# Side-chain changes in a minibinder against ribosomal protein uS7

The target is small ribosomal subunit protein uS7 from Lactobacillaceae.

Target sequence: MPRKGHVQKAEVIPDPMYNSKLVTSLINRLMIDGKRGTASKIIYSAFDLIKEETGNNPVEVFEKAMENVMPVLEVKARRVGGSNYQVPIEVRPDRRTTLALRWIAQYSRSRGEHTMTERLAREIMDAANETGASVKKREDTHKMADANRAFAHYRW

Starting binder sequence: DMTFYELYVFILYQLMGVFILLKAMRRRGGATRRELRRVAAMIRVAEADYRRRRRRADDDDDGEQENLLDGLKEQIALAKRKLRAA

The predicted pose of the binder on its target:
Amino acid sequence: MPRKGHVQKAEVIPDPMYNSKLVTSLINRLMIDGKRGTASKIIYSAFDLIKEETGNNPVEVFEKAMENVMPVLEVKARRVGGSNYQVPIEVRPDRRTTLALRWIAQYSRSRGEHTMTERLAREIMDAANETGASVKKREDTHKMADANRAFAHYRW
Amino acid sequence: DMTFYELYVFILYQLMGVFILLKAMRRRGGATRRELRRVAAMIRVAEADYRRRRRRADDDDDGEQENLLDGLKEQIALAKRKLRAA
């Protein structure tokens, strides 16, 4: 198989409850040891809680949360002549989705609420309202990129 | 109380101030003893902040924090070399 040709990404199958590829991607991110049923139950229960708390469509709340967590810029290390340079780069669209899902899952797990269902629901609702640890991570990621852009102007 | 990323940005801006002053001294063709001592002190503060954060580095991000800190270490070393040449 040629390694230099473009490899098409496997298509994500929409989830059975909301018919959303993004929900399937969240299930895949939360799945542990292939336990899809457990991850699905947590996510669908979190979405029920979001519906109860906000009165809104939970998929739309989740989509807004994803929009608010997706970074546009990040720092990439580049090695030139044995030295590491840190440079800002624009984040590719597929990586924006990957990072946002990673952060929502990661920072949900770090929350203090009793169950994973509550932790995930609260993180998503916070992110949809432009707050919470996942949005903070996005903001800090952008701050690092902007600082490196400014610093590079004065480094000689 | 500061996150890793906030401290990283703070140190980077401290070093930016150092490089601005070093560049001005080079363009002028000289520096006073007082100016050199001031820049040396600024580098020491940045290095102290770097070392404090290095001891607390978290490896949860697949070495991301360590890679960022390595970059800061290299810039501190560069600032010291430029100060010595000033």

All structures and binding outcomes here are computed predictions, not measurements.

## The binder's first helix, third helix and nearby loop

What happens when the starting binder takes the replacements Y13K, R26V, D61E and L68P?

The modelled interaction gets much weaker, and the starting design remains the running best. The variant has no reliable pose, so only the old contacts offer clues. Binder Leu68, in helix 3, rests against target Val75 and Met144. Proline could both spoil that fit and disrupt the helix, although the other replacements may contribute.

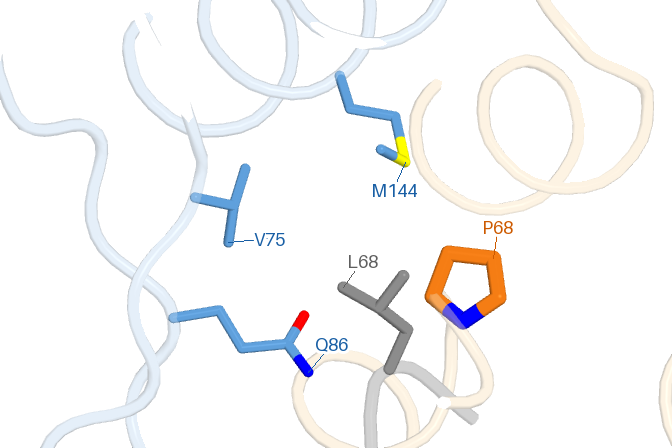
L68P is overlaid on the earlier pose, with the old side chain gray, the new one orange and target Val75, Gln86 and Met144 blue. In every panel, a dashed line is a polar contact in that particular model; the description keeps to bonds found in a majority of the models.

How does the starting binder fare with F10L, R53M and D61E?

The modelled interaction becomes much stronger, and all three replacements carry forward into the new running best. In the binder's loop, Asp61 only grazes target Gln106 and Lys137, whereas the longer Glu61 forms a salt bridge with target Arg29. Binder Lys23 also gains hydrogen bonds to the target backbone at Tyr154 and Arg155. Binder positions 10 and 53 make no lasting contact but could affect the fold, so no single replacement earns the credit.

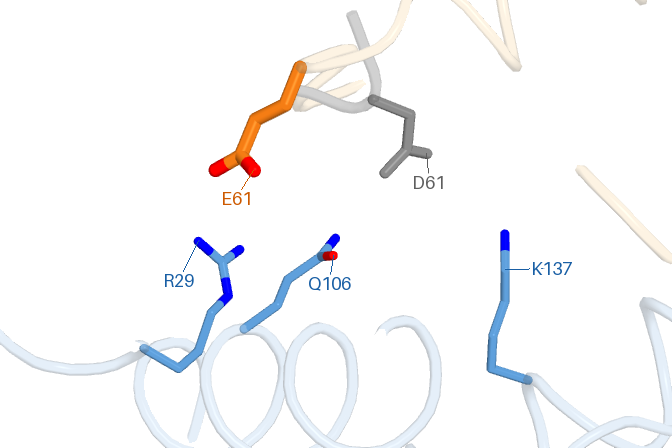
D61E is shown with target Arg29, Gln106 and Lys137.

What do Y8H, F19H and L68A do to the running best?

They greatly weaken the modelled interaction and are dropped. Binder His8 still touches target Met144 but lacks tyrosine's hydrogen bond to target Asn148. Binder His19 gains a hydrogen bond to the backbone of target Tyr154 while leaving target Phe151, and the small Ala68 hardly reaches target Met144. Poorer coverage of these nonpolar side chains is a plausible cause.

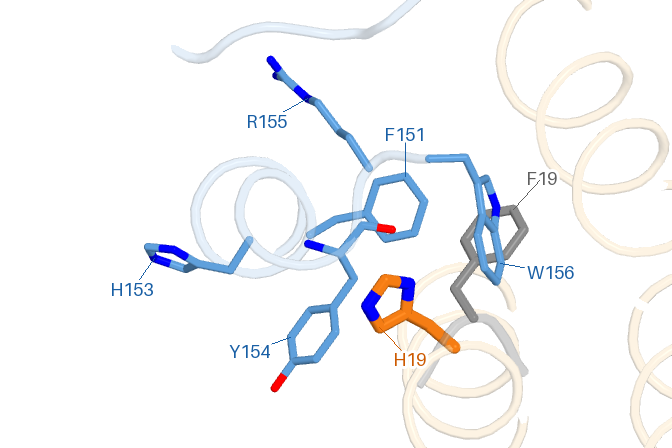
F19H appears beside target Phe151, Tyr154 and Trp156.

Does the prediction change with T3S, Y13K, D70A and K73R?

The modelled interaction stays about the same, and the running best is kept. Binder position 3 brushes target Asp140 either way, while positions 70 and 73 have no steady partner. Lysine gives up binder Tyr13's packing against target Ala147, which suggests that this contact is dispensable.

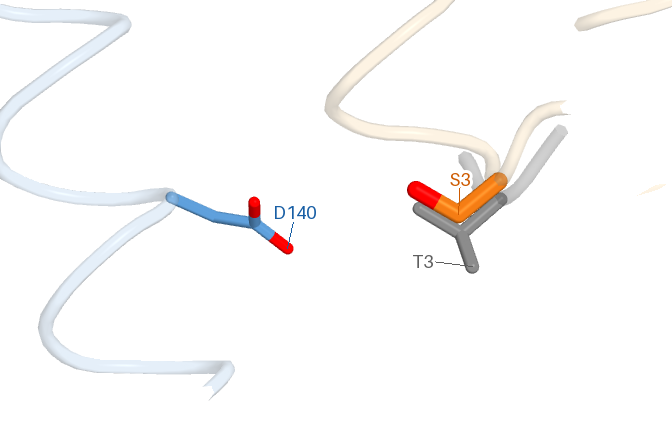
T3S is shown next to target Asp140.

What follows from Y8M, E64W and N67A?

The result is a far weaker modelled interaction, so none is retained. Binder Met8 keeps touching target Met144 but has no hydroxyl to offer target Asn148. On helix 3, tryptophan removes binder Glu64's salt bridge to target Lys137, and alanine loses binder Asn67's contact with target Ala77. Binder Tyr5 also lets go of Lys137, so the polar network around Met144 probably matters.

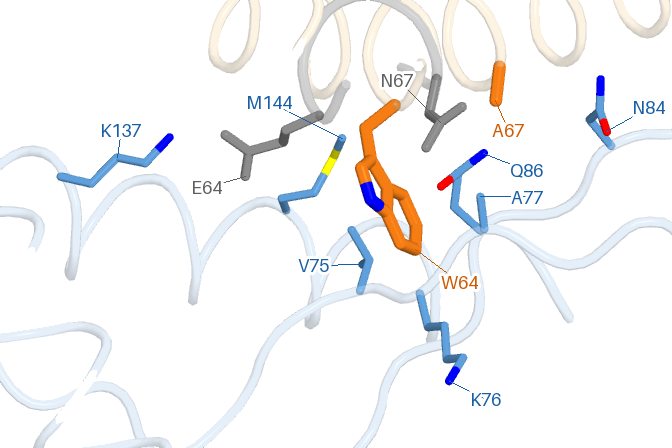
E64W and N67A are drawn with target residues including Val75, Ala77, Gln86 and Lys137.

## The target's aromatic end and the strand around Asn84

How does a variant with L15D, L22G, E61A and E74K compare?

Its modelled interaction is much weaker, with no dependable pose, and it is discarded. In the running best, binder Leu15 skims target Phe151 and binder Leu22 lies against target Trp156. Aspartate and glycine suit such aromatic neighbors poorly and may destabilize helix 1. Alanine cannot keep binder Glu61's salt bridge, and lysine reverses the charge where binder Glu74 bonds to target Asn84's backbone. Any of these could contribute.

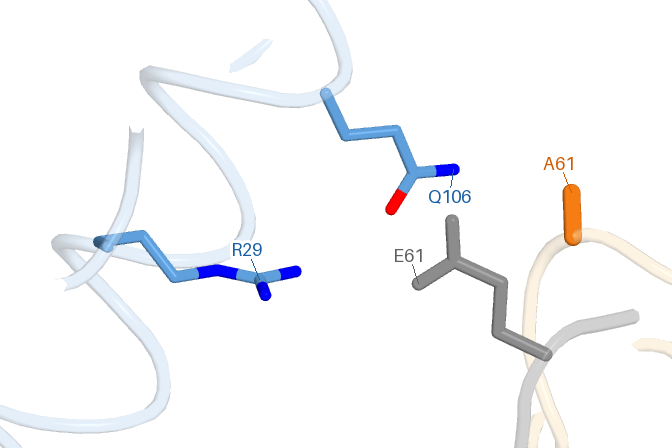
E61A is overlaid on the earlier pose near target Arg29 and Gln106.

What is the effect of M16I, I20M, L22V and E74Q?

Little changes in the strength of the modelled interaction, and the running best stands. Binder Ile16 still meets target Ala150, Phe151 and Tyr154, while binder Met20 and Val22 stay on target Tyr154 and Trp156, respectively. This surface seems to accept several nonpolar shapes. Binder Gln74 preserves the bond to target Asn84's backbone, suggesting that a negative charge is unnecessary there.

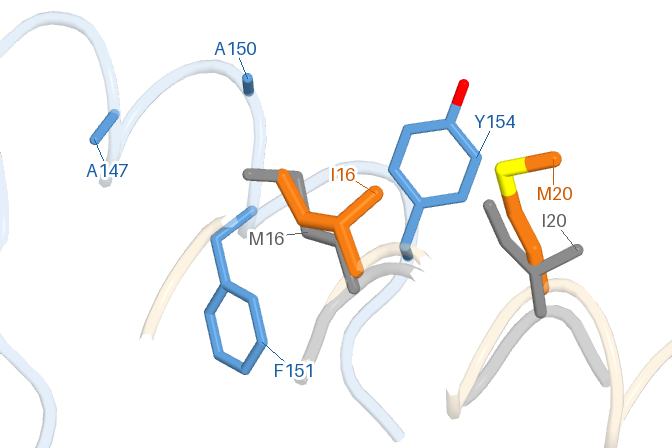
M16I and I20M are shown with target Ala147, Ala150, Phe151 and Tyr154.

Where do K23I, G71E, E74K and Q75D lead?

The modelled interaction weakens sharply, leaving no trustworthy pose, and the variant is set aside. Isoleucine's side chain cannot donate binder Lys23's hydrogen bonds to the target backbone at Tyr154 and Arg155. The other replacements alter the charges along helix 3, including an acid where binder Gln75 leans on target Phe151. Their separate effects are unknown.

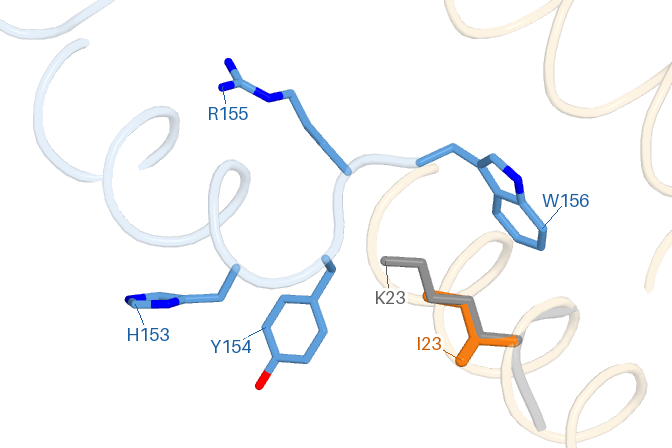
K23I is overlaid on the earlier pose beside target His153, Tyr154, Arg155 and Trp156.

What comes of T3N, F4P, R26Q and G71Q?

The modelled interaction gets stronger, and this variant becomes the running best with all four replacements. Binder Gly71 only grazes target Asn84, but glutamine reaches from helix 3 to pack against target Tyr85 and Gln86 and hydrogen-bond to Asn148. Binder Asn3 adds a hydrogen bond to target Asp140. These additions plausibly outweigh binder Gln26's fainter contact with target Trp156, though none is tested alone. Binder position 4 has no steady contact before or after.

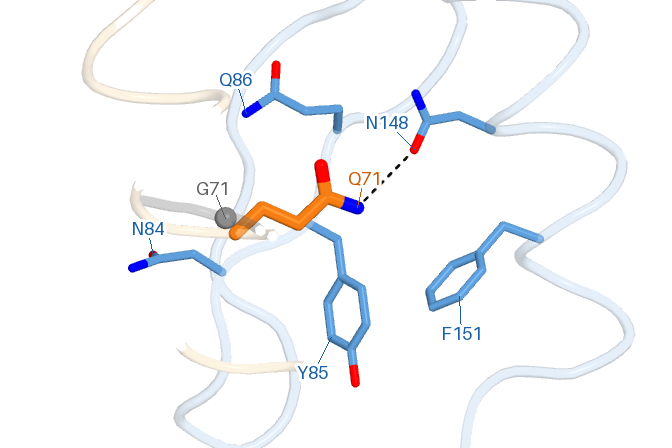
G71Q is shown among target Asn84, Tyr85, Gln86, Asn148 and Phe151.

How does the running best respond to L12W, L22W and L78F?

A much weaker modelled interaction results, so the leucines stay. Binder Leu12 fits against target Ala147, Asn148 and Phe151, whereas tryptophan keeps only Phe151. Binder positions 22 and 78 still touch target Trp156, but binder Met16 loses target Ala150 and binder Phe19 loses target Phe151. The added bulk may keep helix 1 from seating closely.

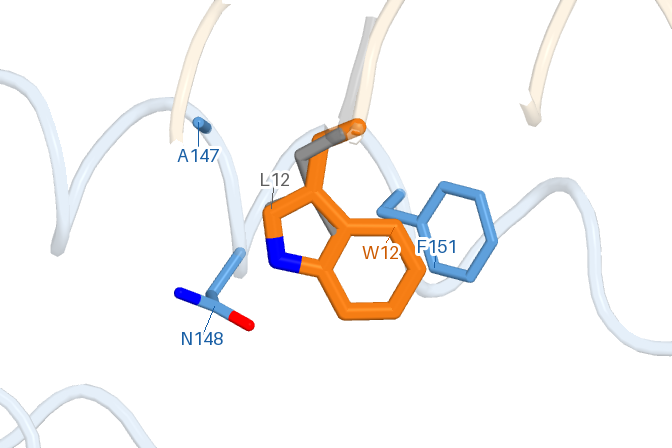
L12W appears with target Ala147, Asn148 and Phe151.

What happens with Y13N, I20V and K82E?

The modelled interaction is far weaker, and the running best is unchanged. Binder Asn13 scarcely reaches target Ala147, the shorter Val20 loses target Tyr154, and binder Glu82 loses lysine's packing on target Trp156. Binder Met16 and Lys23 also release Tyr154. Since an earlier variant tolerates losing Tyr13's contact, the loosened hold on the target's aromatic end is the likelier cause.

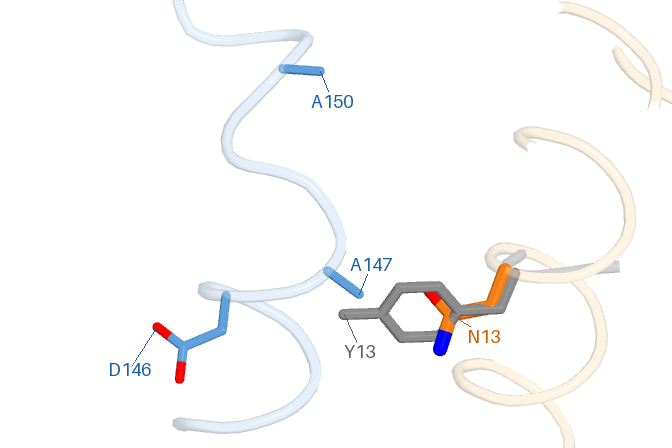
Y13N is shown near target Asp146, Ala147 and Ala150.

## The binder's loop and the middle of the interface

What do L15W, D62Y and Q71D bring?

They make the modelled interaction much weaker, yield no credible pose and are not kept. Tyrosine cannot maintain the salt bridge that binder Asp62 now makes with target Arg102. Aspartate is shorter than binder Gln71 and would put a charge into its packed site beside target Tyr85 and Gln86. Either could be costly, as could the bulk of binder Trp15 near target Phe151.

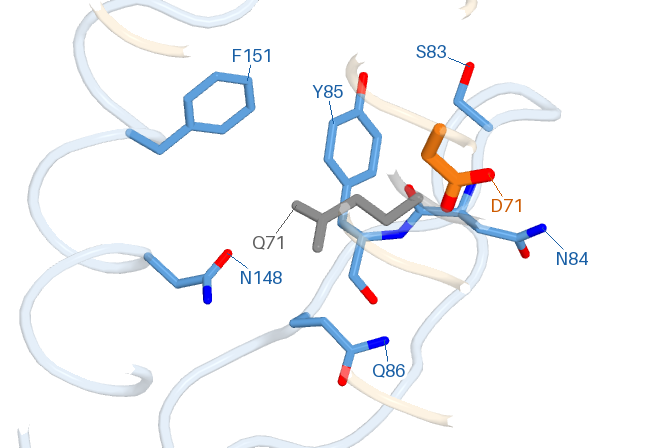
Q71D is overlaid on the earlier pose among target residues including Tyr85, Gln86 and Asn148.

How do Y13K, L68N, L72V and E74D play out?

The modelled interaction loses a great deal of strength, and the variant is dropped. The binder shifts, and none of the new side chains holds a steady contact. Binder Leu68's packing against target Gln86 and Met144 disappears, as does binder Glu74's bonding to target Asn84. Proline, alanine and asparagine at position 68 all accompany large predicted losses, which suggests a need for leucine's nonpolar bulk, though each comes with other replacements.

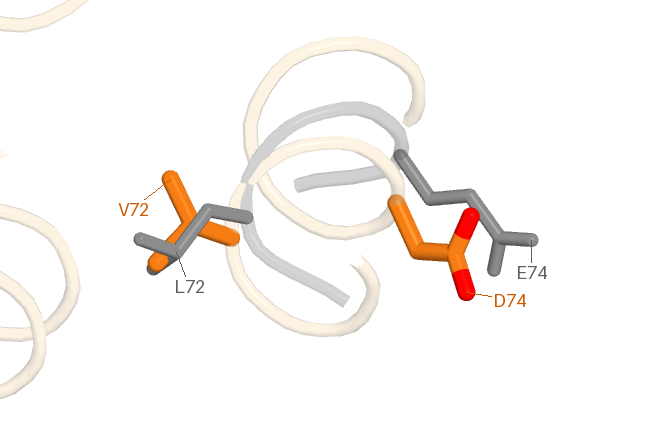
E74D and L72V are shown with the old binder overlaid on the new pose.

What is predicted for L12F, M16Y and E61Y?

The modelled interaction becomes far weaker, with no settled pose, so the running best holds. Binder Leu12 and Met16 sit over target Ala147 and Ala150 beside Phe151, where rigid rings may fit poorly. That reading agrees with the Trp12 variant and the tolerated Ile16. Tyrosine also removes the charge of binder Glu61, which pairs with target Arg102 in the running best.

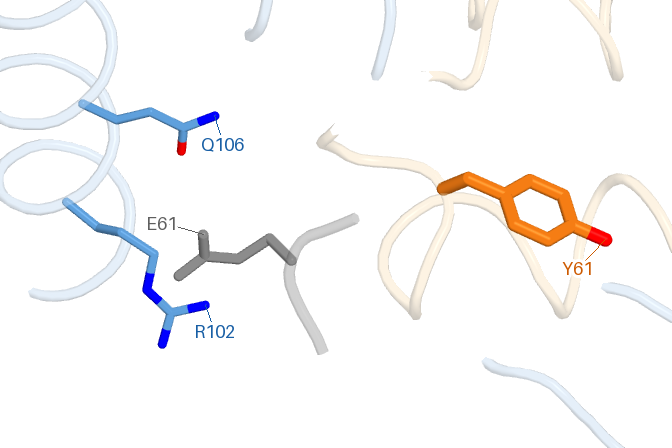
E61Y is overlaid on the earlier pose near target Arg102 and Gln106.

## Both ends of the binder's first helix

Do Q26K, R28A and L36K alter the outcome?

The modelled interaction holds roughly level, and they are not carried forward. Binder Lys26 lies against target Trp156, which glutamine only brushes, yet the added contact brings no clear benefit. Binder positions 28 and 36 have no lasting partner in either design.

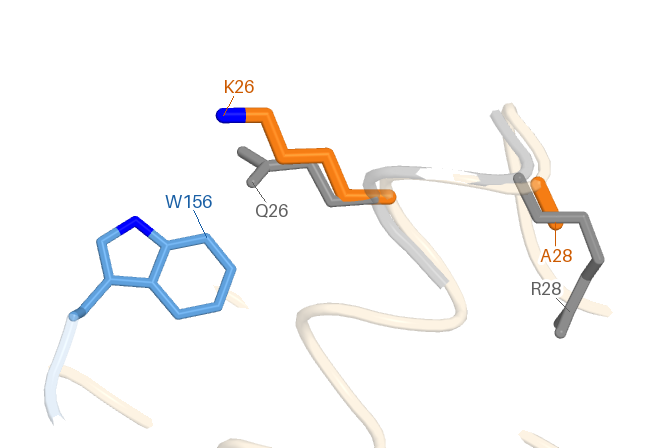
Q26K and R28A are drawn with target Trp156.

What results from M16A, F19M, K23E and E74D?

This variant has a much weaker modelled interaction and is left behind. Binder positions 16, 19 and 23 all lose their hold on the target stretch from Ala150 to Trp156, and binder Leu12 and Ile20 lose packing too. Binder Asp74 still hydrogen-bonds to target Asn84 here, so the likely cause is helix 1 coming away from the aromatic surface.

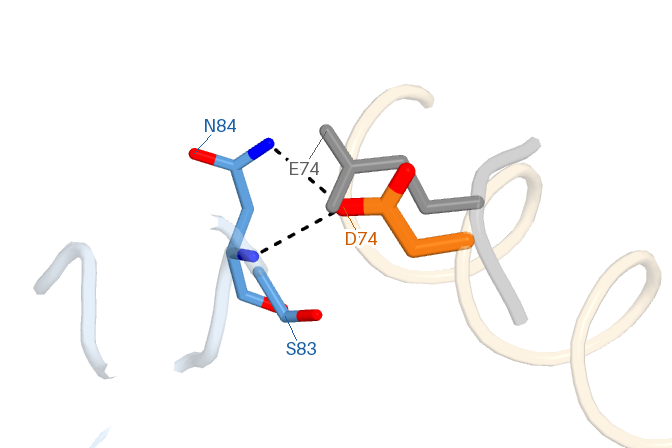
E74D is shown beside target Ser83 and Asn84.

How does the binder fare with Y13E, L21Q, K23R and E61D?

The modelled interaction weakens greatly, and none is adopted. Binder Arg23 merely grazes target Tyr154, without lysine's bonds to the backbone, and binder Asp61 loses the salt bridge to target Arg102. Both keep their charge, so length and shape appear to matter. Binder Glu13 also loses contact with target Ala147, while binder position 21 has no steady partner either way.

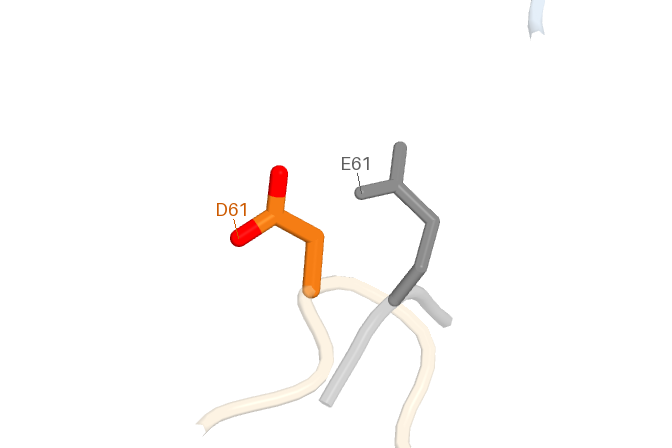
E61D is shown with the old binder overlaid on the new pose.

What happens with E6N, V9W and Q71H?

The modelled interaction gets much weaker, no reliable pose emerges, and the running best stays. Asparagine cannot reproduce binder Glu6's salt bridge to target Lys136. Tryptophan may crowd binder Val9's place against target Lys143 and Met144, and histidine may miss binder Gln71's hydrogen bond to target Asn148. Without a pose, these remain guesses.

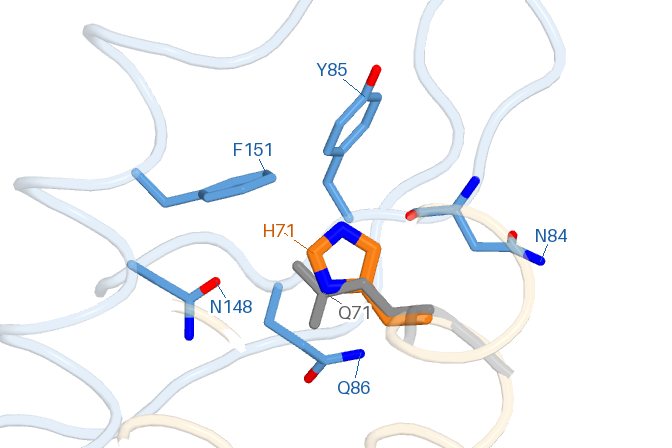
Q71H is overlaid on the earlier pose with target Asn84, Tyr85, Gln86, Asn148 and Phe151.

## The whole interface

The best design overall carries T3N, F4P, F10L, R26Q, R53M, D61E and G71Q. Its modelled interaction is much stronger than the starting binder's, and its interface is predicted with confidence.

Final binder sequence: DMNPYELYVLILYQLMGVFILLKAMQRRGGATRRELRRVAAMIRVAEADYRRMRRRADDDEDGEQENLLDQLKEQIALAKRKLRAA

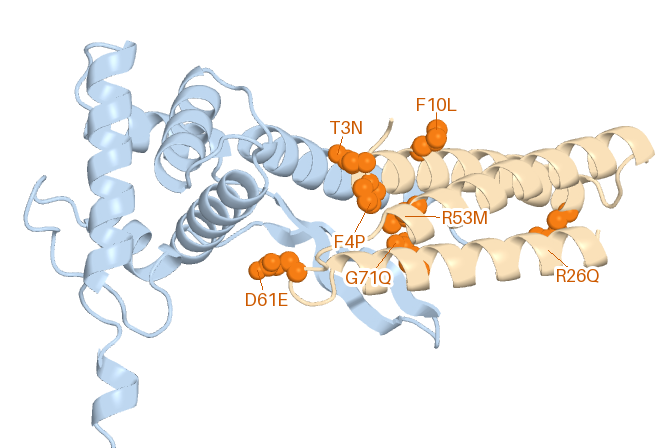
The final complex shows the target in pale blue, the binder in pale orange and side chains that differ from the start as orange spheres.

The predictions favor a closely fitted nonpolar face along the target from Met144 to Trp156. On the binder, that means moderately sized, nonaromatic side chains at positions 9, 12, 16, 20, 22 and 68, with phenylalanine at 19. Binder Tyr5 and Tyr8 combine packing with hydrogen bonds.

Around that face, they favor polar side chains of suitable reach: binder Lys23 for the backbone near the target's end, binder Gln71 for target Asn148, and glutamate or glutamine at 74 for target Asn84. Acids at binder positions 6, 61, 62 and 64 complement target Lys136, Arg102 and Lys137, with glutamate preferred at 61. Binder positions 13 and 26 appear more flexible.

Because the replacements come in groups, the cautions are inferences. The predictions disfavor large rings at binder positions 9, 12 and 16, proline or small or polar residues at 68, lysine at 74, and changes that loosen the hold on target Phe151, Tyr154 and Trp156.